The target was an archaeal HTH cro/C1-type domain-containing protein.

Target sequence: MSASNSEDATTLIRRSLERELGLLEMKKRLTQEQIKEFERQYGMDSTEFIKRFEAGKLGDSQDCFEWWGLLRGLGAIEKEIKKARAVLFS

Starting nanobody, numbered sequentially along its chain: QVQLQESGGGLVQAGGSLRLSCAASGRTDDDLIMGWFRKAPGKEREFVAAISFADGSIYYADSVKGRFAFSRDNAKNTVYLQMNSLKPEDTAVYYCVAIRFEPRSPLSLKRDTYWGQGTQVTVSS

All structures and outcomes described here were computed, not measured, with each design assessed at its predicted interface.

## Step 1: position 59

Our model estimated that changing tyrosine 59 to arginine in CDR2 left binding essentially unchanged. Neither design docked reliably, so exchanging an aromatic ring for a positive charge could not be interpreted through contacts. The starting design remained the current lead.

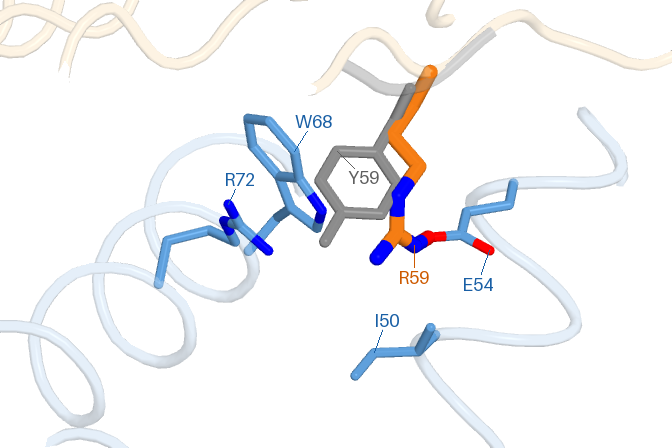
Tyrosine 59 to arginine, with the old side chain in gray, the new one in orange and target Ile50, Glu54, Trp68 and Arg72 in blue. These views use one predicted model apiece and draw its polar contacts as dashes; a bond that most other predictions lack is treated as absent in the text.

## Step 2: position 33

When isoleucine 33 to phenylalanine in CDR1 was compared with the current lead, the advantage in predicted binding went to the lead. With the orientation still uncertain in both, no contact accounted for the cost of the larger side chain. The substitution was dropped.

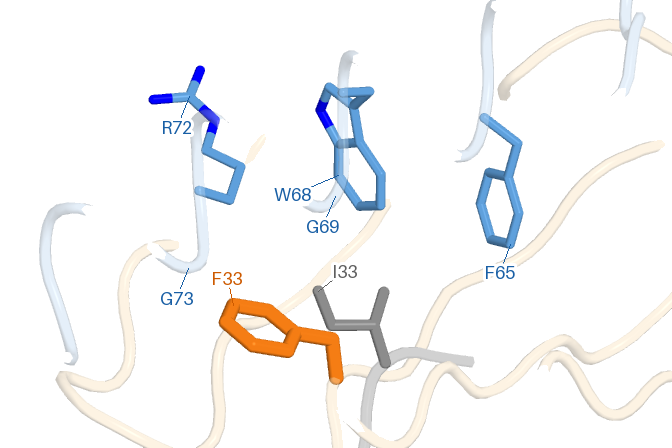
Isoleucine 33 to phenylalanine, shown with target Phe65, Trp68, Gly69, Arg72 and Gly73.

## Step 3: position 33

For the isoleucine 33 to alanine variant, predicted affinity rose sharply. The nanobody now adopted a well-defined pose, with its Ala33 against target Phe65. Since alanine outperformed isoleucine, which outperformed phenylalanine, bulk here probably obstructed a close approach to the target helix. This variant became the current lead.

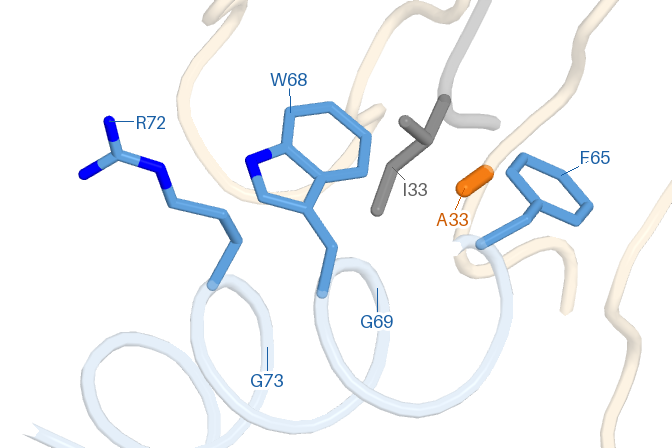
Isoleucine 33 to alanine, shown with target Phe65, Trp68, Gly69, Arg72 and Gly73.

## Step 4: position 109

Changing leucine 109 to glutamine in CDR3 left the nanobody a much weaker predicted binder. The leucine had rested against target Leu23, Met26 and Lys27, whereas glutamine found no stable partner, suggesting that a polar amide suited this largely hydrophobic patch poorly. The nanobody shifted: its Phe101 reached target Leu70, but its Asp30 lost a salt bridge to target Lys27 and its Tyr59 left target Phe53. Leucine was kept.

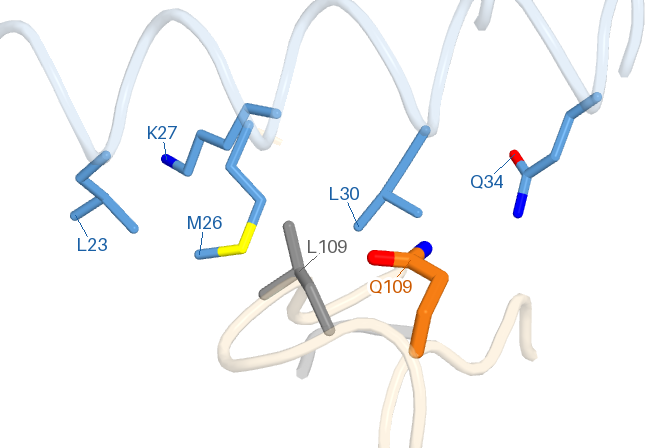
Leucine 109 to glutamine, shown with target Leu23, Met26, Lys27, Leu30 and Gln34.

## Step 5: positions 30, 59 and 99

The joint effect of aspartate 30 to glutamine (CDR1), tyrosine 59 to tryptophan (CDR2) and isoleucine 99 to proline (CDR3) was a large reduction in modelled target engagement. In the current lead, the aspartate paired with target Lys27, the tyrosine hydrogen-bonded to the backbone of target Phe53, and the isoleucine covered target Phe65 and Glu66. The variant could not be placed reliably. Lost charge, added ring bulk or proline's backbone constraint could each have contributed, and all were discarded.

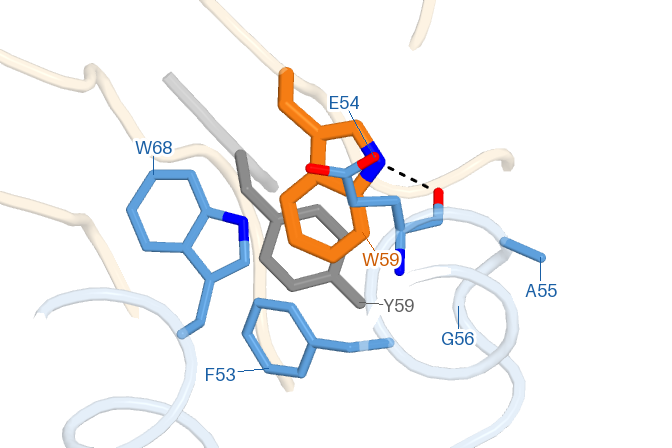
Tyrosine 59 to tryptophan, shown with target Phe53, Glu54, Ala55, Gly56 and Trp68.

## Step 6: position 101

With phenylalanine 101 to leucine in CDR3, computed affinity was greatly diminished versus the current lead. The ring had contacted target Lys27, Leu30 and Ile77, while leucine met only target Gly69. Binder Glu102 formed a salt bridge with target Lys27, but binder Asp30 lost its own. In this pose, the smaller side chain apparently could not span the same surface. The substitution was rejected.

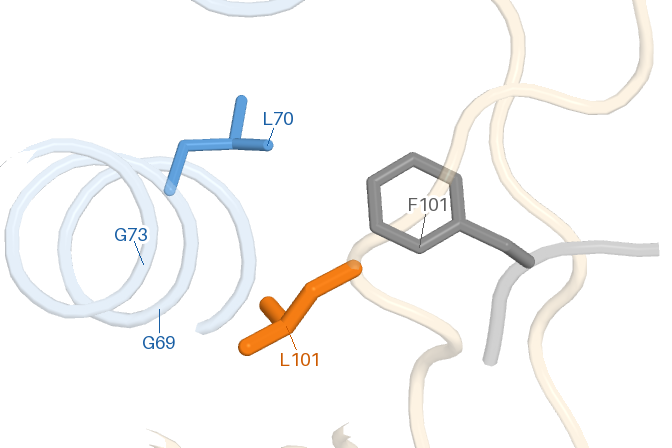
Phenylalanine 101 to leucine, with the old binder overlaid on the new pose, beside target Gly69, Leu70 and Gly73.

## Step 7: position 35

Our model estimated that glycine 35 to leucine in CDR1 severely diminished binding. The glycine had grazed target Phe65, and the variant had no dependable docking position. A leucine side chain plausibly crowded the space that the target ring occupied, so glycine stayed.

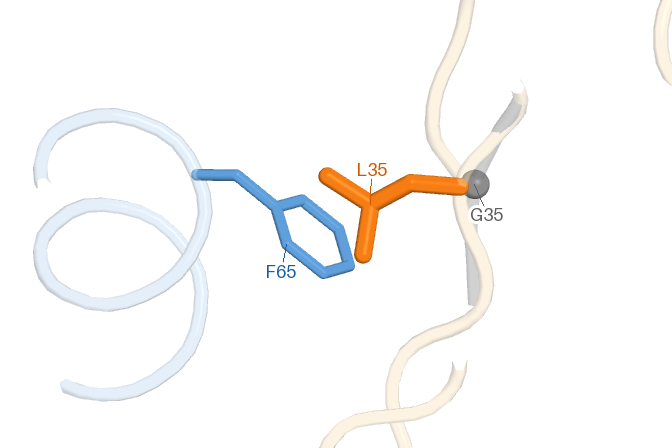
Glycine 35 to leucine, with the variant overlaid on the earlier design's pose, beside target Phe65.

## Step 8: positions 54 and 101

When alanine 54 to leucine (CDR2) with phenylalanine 101 to valine (CDR3) was set against the current lead, predicted binding strongly favored the lead. The alanine had only brushed target Arg72, Gly73 and Ala76, and the variant's orientation was unresolved. Removing the ring from target Lys27, Leu30 and Ile77 may have been costly, as in step 6, but the substitutions were not tested separately. The pair was set aside.

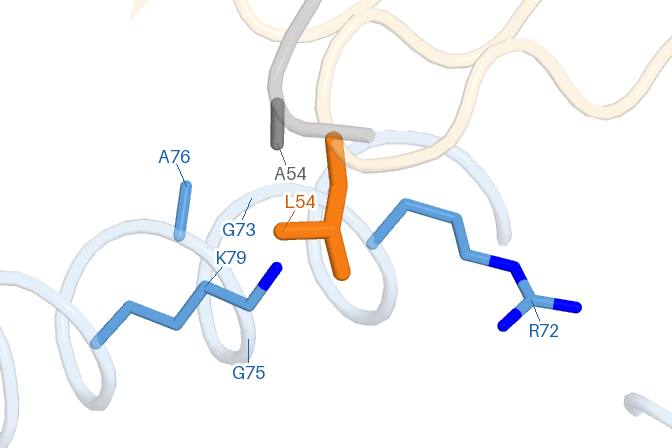
Alanine 54 to leucine, shown with target Arg72, Gly73, Gly75, Ala76 and Lys79.

## Step 9: positions 52 and 54

For the variant combining serine 52 to isoleucine and alanine 54 to leucine, both in CDR2, predicted affinity rose. Isoleucine kept serine's contacts with target Trp68 and Arg72 while offering more nonpolar surface, and leucine extended to target Ala76, Ile77 and Glu80. Better coverage of this helix may explain the gain, though neither substitution could be credited alone.

The pose also moved, bringing framework Phe37 and Phe47 against target Phe53 and Glu54, respectively. Binder Glu46 was no longer close to the like-charged target Asp60, while the nanobody gave up its Asp30 salt bridge and its Ala33 contact. This variant became the current lead.

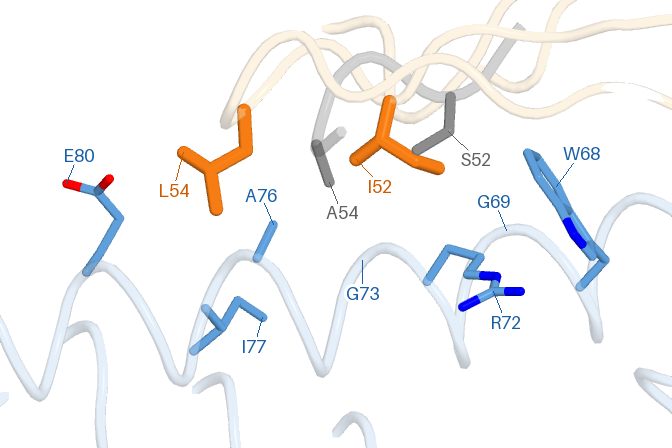
Serine 52 to isoleucine and alanine 54 to leucine, shown with target Trp68, Arg72, Ala76, Ile77 and Glu80.

## Step 10: position 107

Changing leucine 107 to phenylalanine in CDR3 left an about equally good predicted binder. Leucine had touched target Leu23 and Met26, and the ring retained only Met26. Either hydrophobic residue seemed acceptable, and the current lead was unchanged.

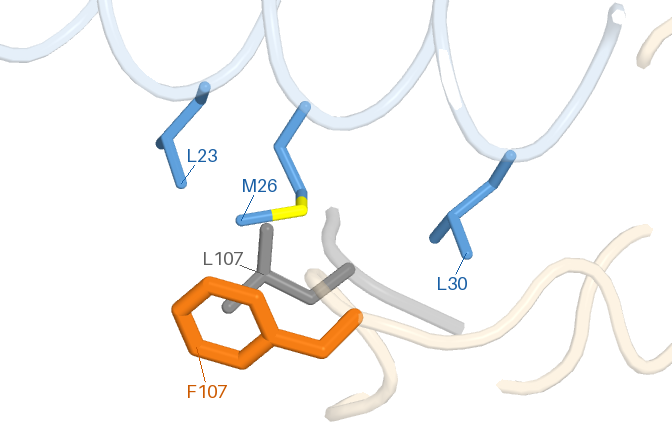
Leucine 107 to phenylalanine, shown with target Leu23, Met26 and Leu30.

## Step 11: position 54

The effect of leucine 54 to glutamate in CDR2 was reduced target engagement in the model. Glutamate preserved the contacts with target Ala76, Ile77 and Glu80 and added a salt bridge to target Lys27. That pairing presumably did not repay the cost of putting a negative charge against nonpolar residues and beside another glutamate. Leucine was retained.

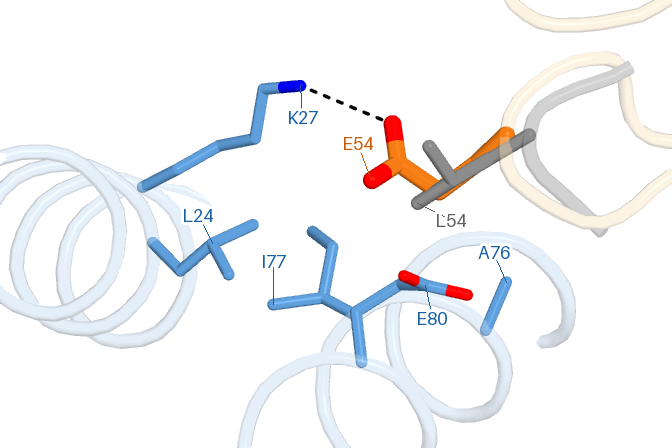
Leucine 54 to glutamate, shown with target Leu24, Lys27, Ala76, Ile77 and Glu80.

## Step 12: positions 59 and 112

With tyrosine 59 to arginine (CDR2) and aspartate 112 to tyrosine (CDR3), computed affinity was far below that of the current lead. Binder Tyr59 had lain against target Trp68 and Arg72. Arginine kept Trp68 and hydrogen-bonded to the backbone of target Phe53, but left Arg72, possibly through charge repulsion. The pose shifted, undoing the framework contacts gained in step 9. Position 112 had no lasting target contact in either design, although an indirect effect remained possible. Neither substitution was kept.

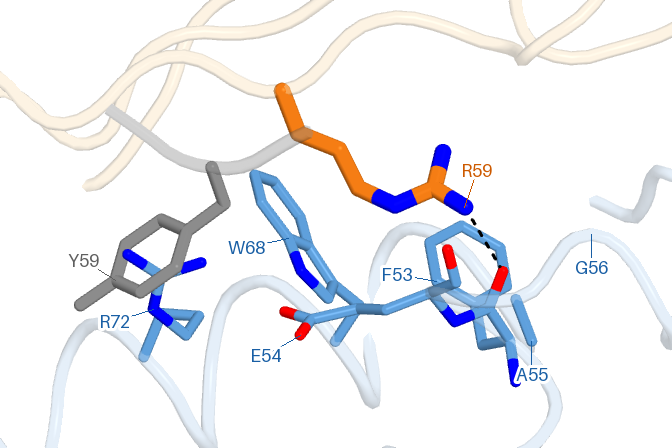
Tyrosine 59 to arginine, shown with target Phe53, Glu54, Trp68 and Arg72.

## Step 13: positions 54 and 107

Our model estimated that leucine 54 to glutamate (CDR2) together with leucine 107 to methionine (CDR3) greatly diminished binding. Glutamate retained only target Ala76, without the salt bridge of step 11. Methionine left target Leu23 and Met26 and merely skimmed target Arg29 and Leu30. The loss exceeded that with glutamate alone, suggesting that methionine added to the cost in this combination. The current lead stood.

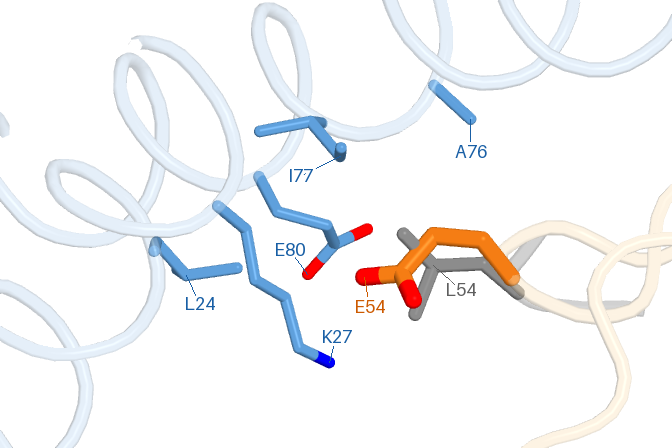
Leucine 54 to glutamate, shown with target Leu24, Lys27, Ala76, Ile77 and Glu80.

## Step 14: positions 57, 99 and 101

When serine 57 to isoleucine (CDR2), isoleucine 99 to leucine and phenylalanine 101 to valine (both CDR3) were jointly compared with the current lead, the advantage in predicted binding went to the variant. Position 57 stayed in marginal contact with target Lys79. Binder Leu99 held target Phe65 and Glu66 and also reached Gly69, while binder Val101 met target Leu70.

Unlike in steps 6 and 8, the phenylalanine being replaced had no persistent target contact, which may explain why a smaller residue was now acceptable. Binder Pro103 also settled against target Met26 and Lys27, and the backbone of binder Pro106 hydrogen-bonded to target Arg29. Individual contributions were unresolved, and all three substitutions entered the current lead.

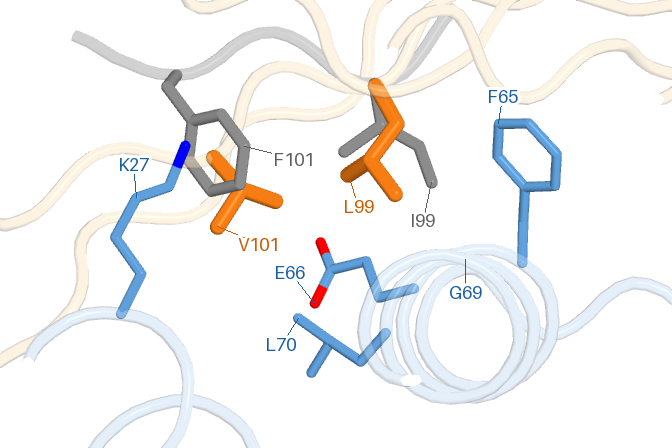
Isoleucine 99 to leucine and phenylalanine 101 to valine, shown with target Lys27, Phe65, Glu66, Gly69 and Leu70.

## Step 15: position 32

For the leucine 32 to phenylalanine variant in CDR1, predicted affinity stayed roughly level. The ring kept leucine's contact with target Gly69 and extended to target Lys27 and Gly73. The contacts did not explain why this wider reach brought no benefit, and leucine remained.

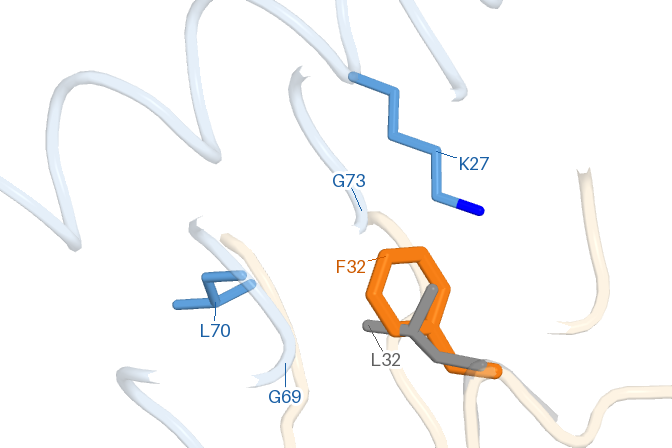
Leucine 32 to phenylalanine, shown with target Lys27, Gly69, Leu70 and Gly73.

## Step 16: positions 34, 102 and 103

Combining methionine 34 to valine (CDR1) with glutamate 102 to tyrosine and proline 103 to isoleucine (both CDR3) left a weaker predicted binder. Position 34 had no sustained target contact before or after. Binder Tyr102 newly reached target Lys27 and Ile77, and binder Ile103 traded target Met26 and Lys27 for Leu30, Thr31, Gln34 and Leu70. Meanwhile, framework Glu44 left target Gly59 and framework Arg45 lost its backbone hydrogen bond to target Asp60, which may have outweighed the loop's gains. The set was discarded.

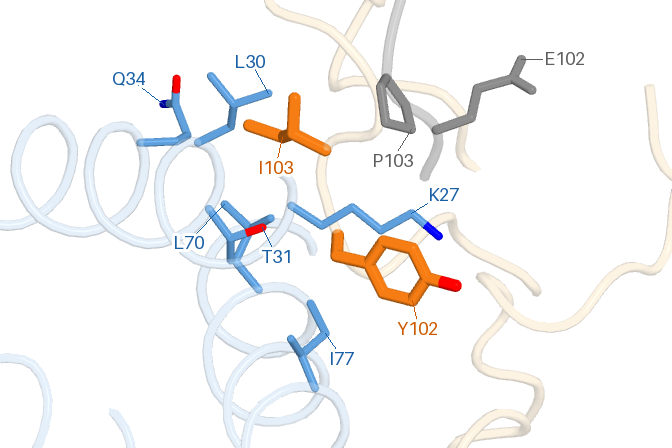
Proline 103 to isoleucine and glutamate 102 to tyrosine, with the old binder overlaid on the new pose, beside target Lys27, Leu30, Thr31, Gln34, Leu70 and Ile77.

## Step 17: positions 102, 103 and 107

With glutamate 102 to tyrosine, proline 103 to isoleucine and leucine 107 to glycine, all in CDR3, modelled target engagement was comparable to that of the current lead. Tyrosine found no regular partner, isoleucine added target Leu30 to proline's contacts, and position 107 stayed peripheral. Binder Leu109 gained target Thr31 and Gln34, while binder Pro106 lost its hydrogen bond. The contrast with step 16 hinted that valine 34 had been unfavorable, although glycine 107 could instead have compensated here. The lead was unchanged.

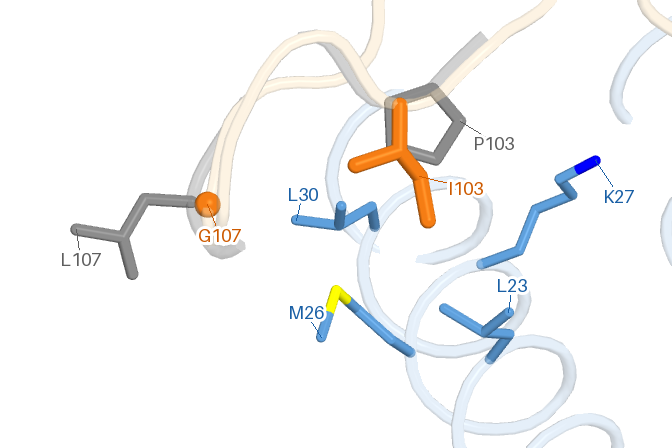
Proline 103 to isoleucine and leucine 107 to glycine, shown with target Leu23, Met26, Lys27 and Leu30.

## Final design and target preferences

The best design came from step 14 and carried Ala33, Ile52, Leu54, Ile57, Leu99 and Val101. It had a confidently modelled interface and was predicted to bind far better than the start.

Final sequence: QVQLQESGGGLVQAGGSLRLSCAASGRTDDDLAMGWFRKAPGKEREFVAAIIFLDGIIYYADSVKGRFAFSRDNAKNTVYLQMNSLKPEDTAVYYCVALRVEPRSPLSLKRDTYWGQGTQVTVSS

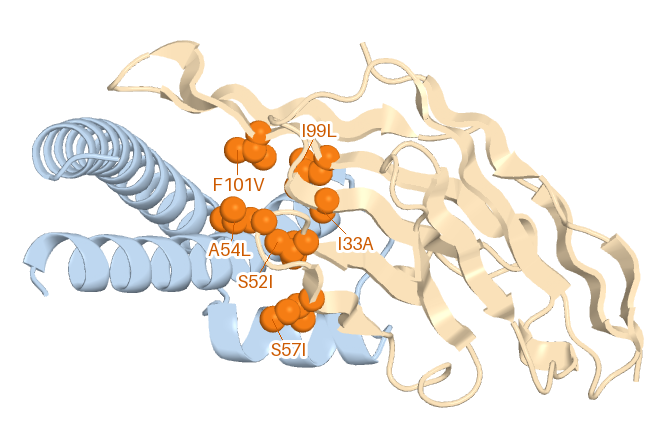
The whole final complex, with the target in pale blue, the binder in pale orange and side chains that differ from the start as orange spheres.

The predictions favored broad nonpolar coverage of the target helix running from Gln62 to Glu80. Binder Ile52 and Tyr59 covered target Trp68 and Arg72, binder Leu54 lay against target Ala76 and Ile77, and binder Val97, Leu99 and Val101 together covered target Phe65, Gly69 and Leu70. Binder Pro103 and Leu109 supplied nonpolar contact with target Met26, Lys27 and Leu30, and the aromatic framework residues Phe37 and Phe47 met target Phe53.

Polar interactions complemented this surface. Binder Asp55 paired with target Lys79, and binder Arg111 and Thr113 engaged target Glu66. The backbones of framework Arg45 and Asp62 hydrogen-bonded to those of target Asp60 and Glu54, respectively.

The predictions favored small residues at binder positions 33 and 35, and disfavored glutamate at 54 and glutamine at 109. Combinations that replaced binder Tyr59 also fared poorly, while the preferred size at 101 appeared to depend on the pose. Overall, they favored well-fitted hydrophobic side chains that preserved the framework contacts over bulk or charge that merely added a local interaction.